# Antibody Fv variants against a DUF600 family protein

The target was a DUF600 family protein from an Anaerolineae bacterium.

Target sequence: MMSERGFFDLTDTPTEEIYQVIGQFIAGAIPEAWLSATAYAEIEEEDHGLTFGVYVPAVAPDSIRDFAAGAELYLAFDELRRRLRKPGQVPWVKAQFTVQRDGRFDLEFTYPEDA

Starting Fv, numbered sequentially along each chain: VH: QVQLVQSGAEVKKPGSSVKVSCKASGGTLSTNTVSWVRQAPGQGLEWMGGILTLTGKTNYAQKFQGRVTITADESTSTAYMELSSLRSEDTAVYYCARQGFSLRGSEDDEGDLEIIWGQGTTVTVSS VL: QSALTQPASVSASPGQSITISCTGTSSDVGGDDYVSWYQQHPGKAPKLLIFDVSERPSGVSHRFSGSKSGNTASLTISGLQAEDEADYYCASLYDLLNYVFGTGTKVTVL

Predicted structure:
């Protein structure tokens, strides 16, 4: 994932591998055993976006805790947003990536008219 | 068509260390998790630890904590497991296994969970 | 630390059904739906048969099914065939970096 320039750069990364990047940075950010986790991205056209995440800890399955979403998660969602945008199509403004502890995930997008 | 190819068999003396390699062929390790699992002769499977190959985060089974080190090298698509202070009880076949993140199916496609295993590396610890 | 408990062996005749139990605790088997089953023939690496308690990967026969009740997961092999003679392991996954395997069950086809 490192480019020649030494930055985290996903420009040449296949879309399917970007999903793996997201999953790994979610799992890597959680400091304890967990059952499920969700990363949220909110990216607007004129502002920088924001990413944040929550997880269900294995020790307390009825609770939800926050994890620190790093810049790599933001960049991965931003690349998906750029890559999945078709000419004339409005890009999504919200995404959520929900992963289970076995690595299976669901991905949802919200568009401006659906929000 | 991703295959995991492990380094060859090793014969080691008690007290020494072994480092087993696990190389992805026909694909990459950089976007997967890799686990190391061993099996002593006539015994069951024993999980030793694993690594998130992109972030470098590891976790080890308590039994091996302090003796095992798992690493990954993205540039060569290779994961490594090093076990130190070897004893005769460490005689086993050592497997690497890789698993990725799978999109959950939204229709009848349940979204396969694929685990790919290396061929195993026999480590014999004898005096 | 604790391995999941399986019977050491199970045997049956071709065409019969067998069930292999896998008993853990509320923190592994009973806590969620993340139990898997592996088949291992002699000299071979394990093969995934069942994940998430009851899901079959592509290419795995419908003769293999999985279920869970409380702290016990079960693998059922229906229509037993000679090639089903192997060792079977359950495993519980806590989070991509935490596994525990069962003690293993040798299946003998009579």
């Amino acid at each position: 994932m490192m480019s020649e320039r030494g930055f985290f750069d996903l420009t040449d990364t296949p879309t399917e591998e970007i999903y793996q990047v997201i999953g790994q940075f979610i799992a890597g950010a959680i400091p304890e055993a967990w059952l499920s986790a969700t990363a949220y991205a909110e990216i607007e056209e004129e502002d920088h976006g924001l990413t944040f995440g929550v997880y269900v800890p294995a020790v307390a399955p009825d609770s939800i805790r926050d994890f620190a979403a790093g810049a790599e998660l933001y960049l991965a969602f931003d690349e998906l947003r750029r890559r999945l945008r078709k000419p004339g199509q409005v890009p999504w403004v919200k995404a959520q990536f929900t992963v289970q502890r076995d690595g299976r995930f669901d991905l949802e997008f919200t568009y401006p008219e659906d929000a | 068509q991703v295959q995991l190819v492990q380094s060859g068999a090793e014969v080691k003396k008690p007290g020494s260390s072994v480092k087993v390699s696990c190389k992805a062929s026909g694909g990459t390790l950089s976007t997967n998790t890799v686990s190391w699992v061993r099996q002593a002769p006539g015994q069951g499977l024993e999980w030793m630890g694993g690594i998130l190959t992109l972030t470098g985060k590891t976790n080890y089974a308590q039994k091996f904590q302090g003796r095992v080190t798992i690493t990954a090298d993205e540039s060569t698509s290779t994961a490594y497991m090093e076990l130190s202070s070897l004893r005769s009880e460490d005689t086993a076949v050592y497997y690497c296994a890789r698993q990725g993140f799978s999109l959950r199916g939204s229709e009848d496609d349940e979204g396969d969970l694929e685990i790919i295993w290396g061929q195993g590396t026999t480590v014999t610890v004898s005096s | 630390q604790s391995a999941l408990t399986q019977p050491a062996s199970v045997s049956a005749s071709p065409g019969q059904s067998i069930t292999i139990s896998c008993t853990g605790t509320s923190s592994d088997v009973g806590g969620d739906d993340y139990v898997s089953w592996y088949q291992q023939h002699p000299g071979k690496a394990p093969k995934l048969l069942i994940f998430d308690v009851s899901e079959r990967p592509s290419g795995v026969s419908h003769r293999f099914s999985g279920s869970k009740s409380g702290n016990t997961a079960s693998l059922t092999i229906s229509g037993l065939q000679a090639e089903d003679e192997a060792d079977y392991y359950c495993a519980s996954l806590y989070d991509l970096l935490n596994y525990v395997f069962g003690t293993g069950t040798k299946v003998t086809v009579l």

All structures and binding outcomes reported here were computed predictions, not measurements.

## The light-chain loops

The first mutant combined VL F51Y and L96Y. Framework F51 grazed target R104, while L96 in CDR-L3 lay against target R101, D102 and G103. The pair weakened predicted binding. Y96 kept the backbone hydrogen bond to target R101 but shifted its packing toward G23, A27 and V99, and Y51 still grazed R104. The larger ring at 96 may have fitted poorly, although neither change was isolated.

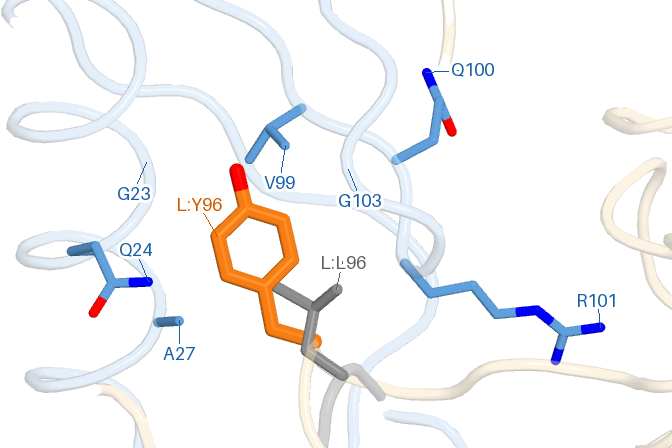
VL L96Y near target G23, A27, V99, R101 and G103, with the old side chain gray, the new one orange and target residues blue. Each close-up shows one of several predicted models, with close polar atoms joined by dashes; the description keeps to bonds found in a majority of the models.

VL Y94R replaced a tyrosine that only brushed target W34 and R101. It was predicted to be neutral and was not retained. R94 formed a backbone hydrogen bond to target R101, while VL D95 lost its packing on W34, possibly an even trade.

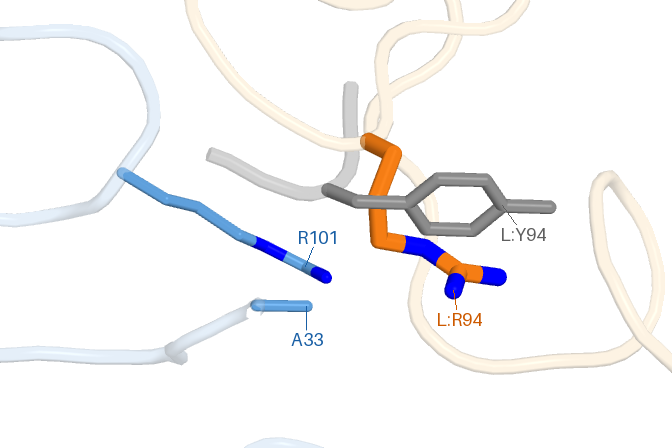
VL Y94R beside target A33 and R101.

VL D32Q and D95N converted two acids to amides. D32 in CDR-L1 lightly touched target L35 and R101, and D95 rested on W34. This variant was dropped, with far worse predicted binding. No reliable pose emerged, so its contacts could not be interpreted, though removing negative charge near target R101 may have contributed.

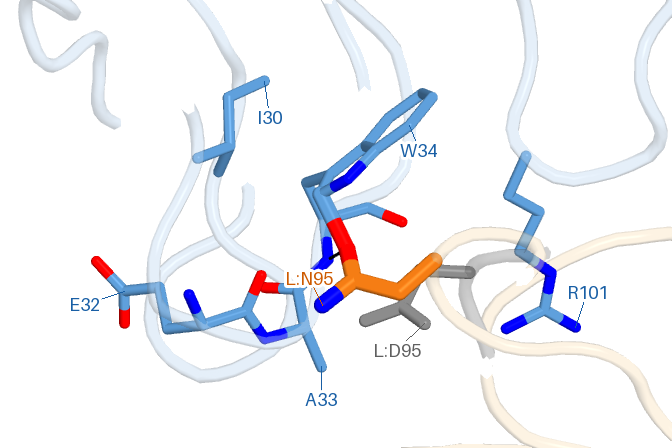
VL D95N near target A33, W34 and R101.

VL D32Y altered the first of those aspartates alone. Predicted recognition was far poorer than in the working design. Y32 packed against target R101, and VL D95 again left W34. Both replacements of D32 had removed its charge, suggesting that a small acid suited the neighborhood of this arginine.

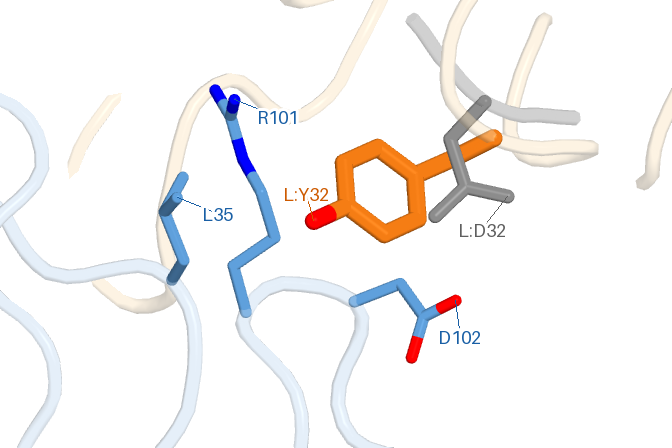
VL D32Y near target L35, R101 and D102, with the old binder superimposed on the new pose.

VL D33A shortened the adjacent aspartate, which had no persistent target contact. It strengthened predicted binding and entered the working design. A33 grazed target R101, VL D52 gained packing on target R104, and VH E110 lost its backbone hydrogen bond there. Removing an unpaired charge from an acidic loop may have let the light chain settle better.

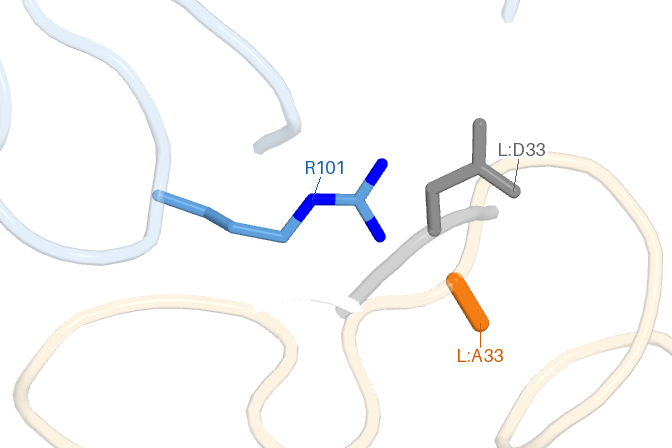
VL D33A near target R101, with the old binder superimposed on the new pose.

## Contacts along the target helix and strands

VH N32I was paired with VH R104P. N32 in CDR-H1 made a backbone hydrogen bond with target Q24. The CDR-H3 arginine packed along target R104, F105 and D106, pairing its backbone with that of F105. The combination was predicted to be detrimental. I32 packed on target Q20 and Q24, and P104 on F105, but both hydrogen bonds disappeared. Proline has no backbone NH to donate, which probably disrupted the strand pairing, though N32I could also have been costly.

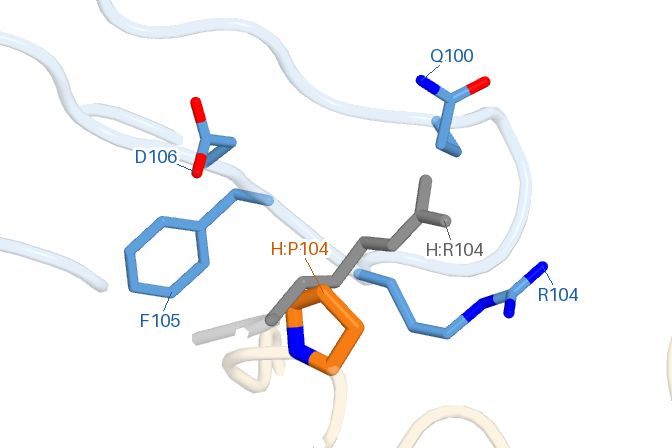
VH R104P against target R104, F105 and D106.

VL Y94F and L96F came next. Y94 now rested on target A33, and L96 on D102 and G103. The variant was set aside for weaker predicted binding. F94 packed on target R101, F96 preserved the leucine's contacts, and VH R104 lost packing on F105. These shifts explained little, but both mutants with a ring at VL 96 had now fared worse.

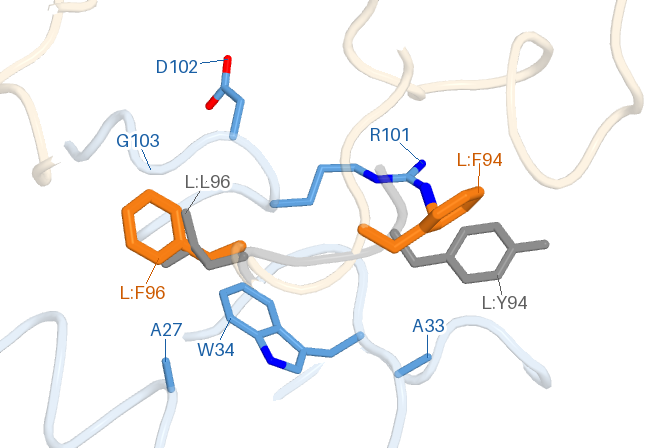
VL L96F and Y94F near target A33, R101, D102 and G103.

VH T31L and L54T both faced the target helix. T31 touched target Q20, while L54 in CDR-H2 covered V21, Q24 and F25. Modelled recognition fell far below that of the working design. L31 extended to target E17 and V21, but T54 no longer reached V21, and VH K57 lost its hydrogen bond to the A27 backbone. Threonine may have been too short and polar for this hydrophobic patch, although T31L could share the blame.

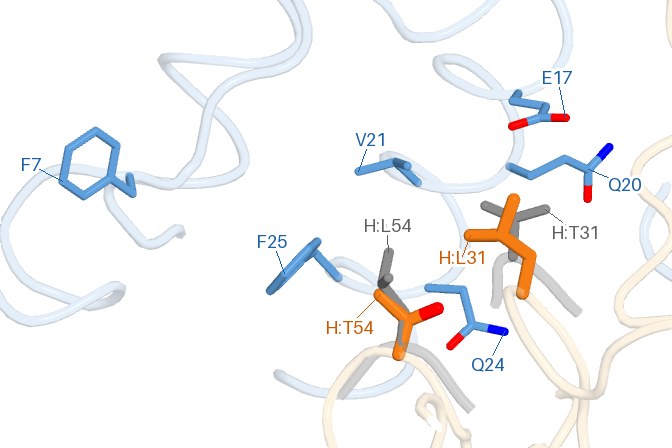
VH T31L and L54T along target E17, Q20, V21, Q24 and F25.

VH L54N revisited that leucine, together with VL Y94H at the tyrosine on target A33. The changes weakened predicted binding. N54 held target Q24 but lost V21 and F25, H94 made only glancing contacts, and VL L96 lost its backbone bond to R101. An amide was probably a poor substitute for leucine's nonpolar surface, though its effect was not separated.

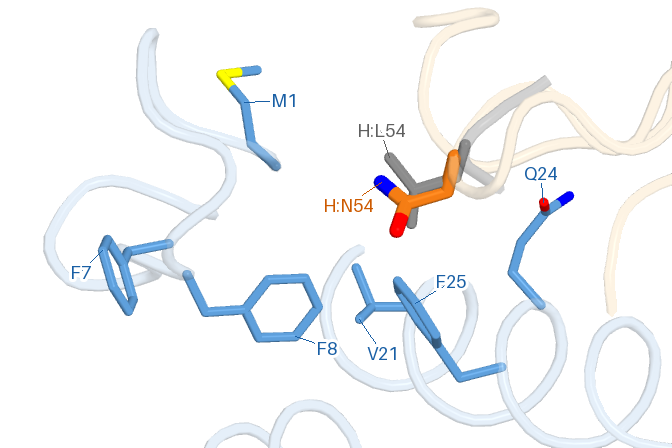
VH L54N near target V21, Q24 and F25.

VH Q99N shortened a CDR-H3 glutamine that hydrogen-bonded to the target D102 backbone, and VL Y94L again replaced the ring on target A33. Together they were predicted to be detrimental. N99 made no lasting contact, while L94 formed a backbone bond to target R101. Asparagine, one methylene shorter, probably could not reach D102, although packing by VH R104 and VL D95 also diminished.

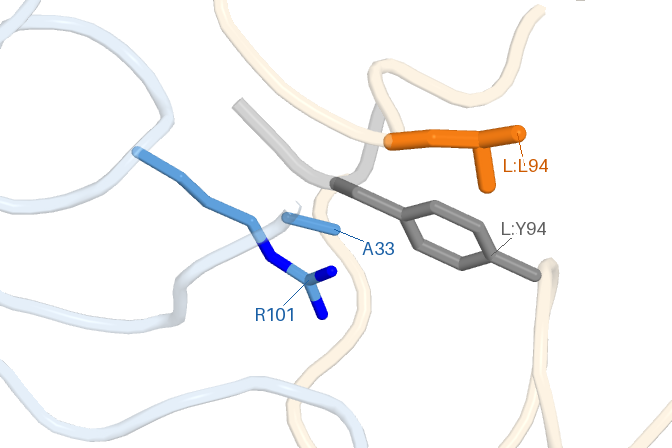
VL Y94L beside target A33 and R101.

VH T28I and R104K changed a threonine grazing target E17 and the arginine paired with target F105. The variant offered no predicted gain or loss and was not kept. I28 packed on target E17, while K104 preserved the backbone pairing and formed a salt bridge with D106. Unlike proline, lysine retained both the NH and the positive charge, which plausibly explained the tolerance.

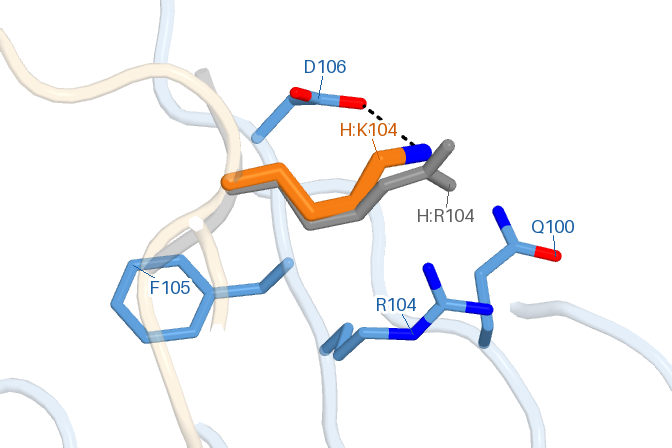
VH R104K against target R104, F105 and D106.

## The interface rim and CDR-H2

VL G31D added an acid at a CDR-L1 position with no stable target contact. Predicted recognition matched that of the working design, which stayed unchanged. D31 likewise found no partner, and was probably too distant to matter.

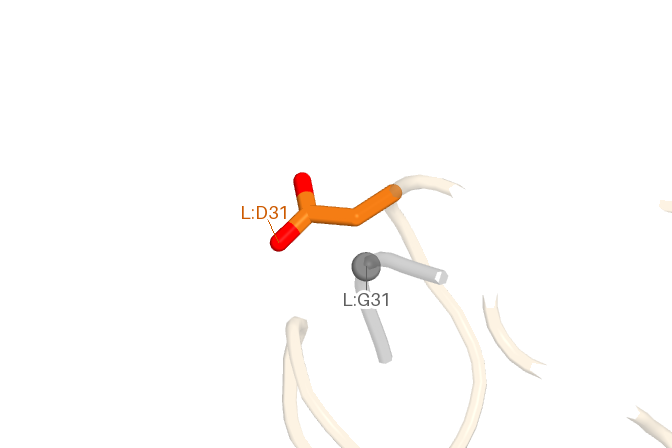
VL G31D, with no target residue close enough to be drawn.

VH L54Y enlarged the leucine on target V21, Q24 and F25, while VL F51Y added a hydroxyl to the ring now packed on target R104. The pair greatly weakened predicted binding. Y54 kept the leucine's contacts and added target F8, Y51 remained on R104, and VH R104 lost packing on F105. The contacts did not account for so large a decline. Crowding at VH 54 or an unfavorable hydroxyl at VL 51 were both possible.

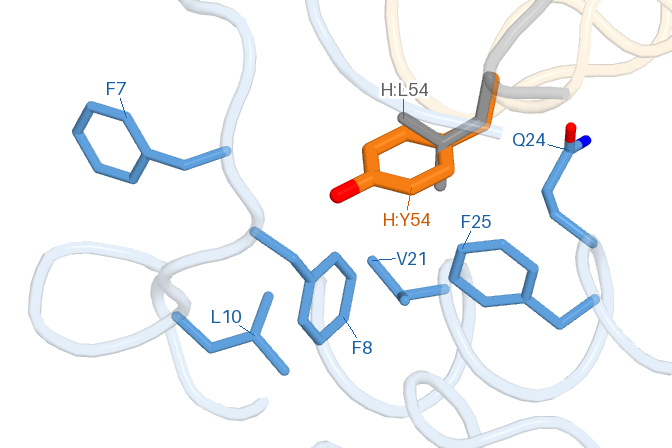
VH L54Y among target F8, V21, Q24 and F25.

## CDR-H3 and its surroundings

VH L113I altered a CDR-H3 leucine in faint contact with target D102. It was predicted to be neutral and was not adopted. I113 packed on target D102 and R104, but exchanging such similar side chains apparently added little.

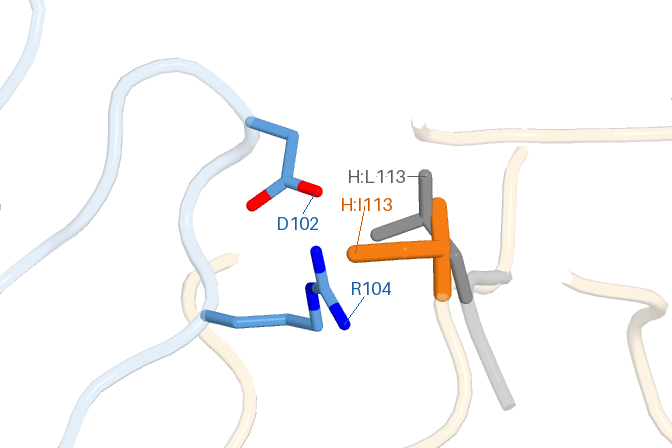
VH L113I beside target D102 and R104.

VH S102T and L103K lay in the segment running along the target strand. S102 paired its backbone with target G103 and F105, and L103 rested on F105. This variant had better predicted binding and became the working design. Both new residues preserved those contacts, and VH E110 regained its backbone bond to target R104. Threonine's preference for extended conformations may have steadied the pairing, while lysine could pack through its methylenes and leave its charge exposed. Neither was tested alone.

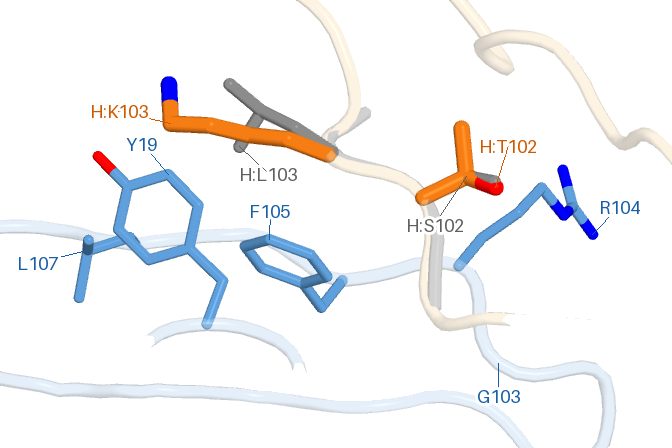
VH S102T and L103K near target Y19, G103, R104 and F105.

VH T33I and G111S changed a CDR-H1 threonine that skimmed target Q24 and a CDR-H3 glycine without sustained contact. Predicted recognition improved over the working design, and both changes were kept. I33 and S111 touched target Q24 and R104, respectively, only lightly. VH T102 gained packing on target R104, while VH E110 lost its hydrogen bond and salt bridge there. The contacts offered no clear explanation, so the benefit may have come from better-supported loops.

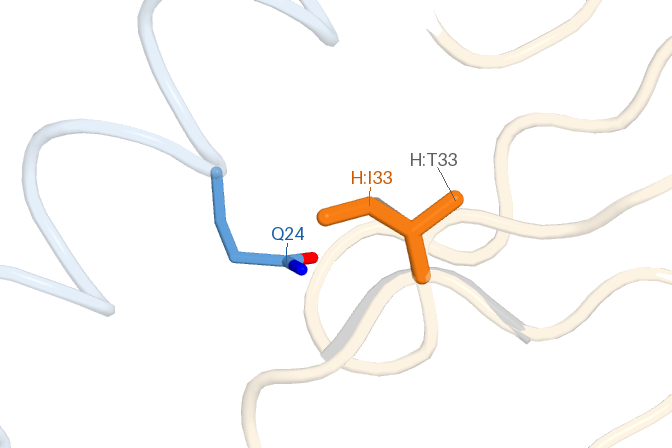
VH T33I near target Q24.

VL F51W enlarged the framework ring lying on target R104. It left predicted binding essentially unchanged and was not retained. W51 still packed on that arginine, but VH T102 and L113 lost their packing there, suggesting that the indole merely displaced other contacts.

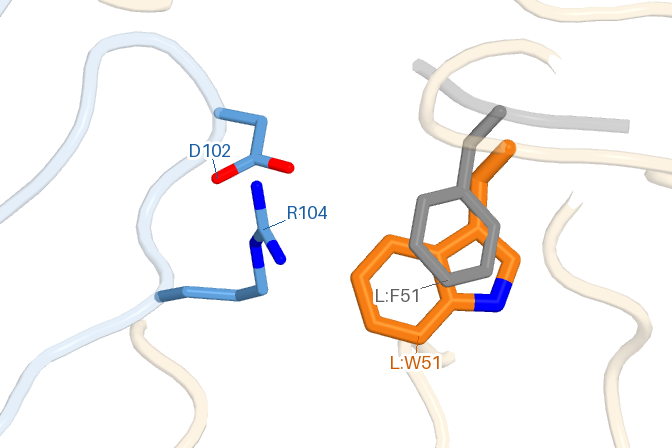
VL F51W near target D102 and R104.

## The resulting design

The best design carried VH T33I, S102T, L103K and G111S, with VL D33A. Its modelled interface was confident, and its predicted binding was far better than that of the starting Fv.

Final sequence: VH: QVQLVQSGAEVKKPGSSVKVSCKASGGTLSTNIVSWVRQAPGQGLEWMGGILTLTGKTNYAQKFQGRVTITADESTSTAYMELSSLRSEDTAVYYCARQGFTKRGSEDDESDLEIIWGQGTTVTVSS VL: QSALTQPASVSASPGQSITISCTGTSSDVGGDAYVSWYQQHPGKAPKLLIFDVSERPSGVSHRFSGSKSGNTASLTISGLQAEDEADYYCASLYDLLNYVFGTGTKVTVL

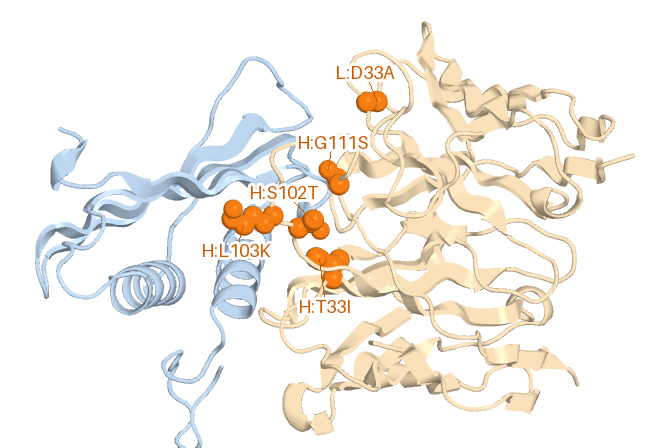
The final complex, with the target pale blue, the binder pale orange and side chains that differ from the start shown as orange spheres.

## What the predictions favored

On the target helix, the predictions favored backbone hydrogen bonds to Q24 from VH N32, T53 and L54, with a medium-sized aliphatic side chain at VH 54 covering V21 and F25. VH K57 bonded to the target A27 and I30 backbones, and the aromatic VH F101 bridged helix and strands, although neither was varied.

Along target G103 to D106, they favored backbone pairing through VH 102 and 104, with threonine and lysine together at VH 102 and 103, and arginine or lysine at VH 104 facing D106. Target R104 was met by VL D52 and by phenylalanine or tryptophan at VL 51. Around target R101 and D102, the preferred set was glutamine at VH 99, aspartate at VL 32 and 95, alanine at VL 33 and leucine at VL 96.

The clearest change to avoid was tyrosine at VL 32. Paired changes also argued, less directly, against proline at VH 104, asparagine at VH 99 or VL 95, small polar residues or tyrosine at VH 54, tyrosine at VL 51 and aromatic rings at VL 96. Added contacts alone did not ensure better predicted binding, and the gains came from modest changes that preserved the backbone pairing.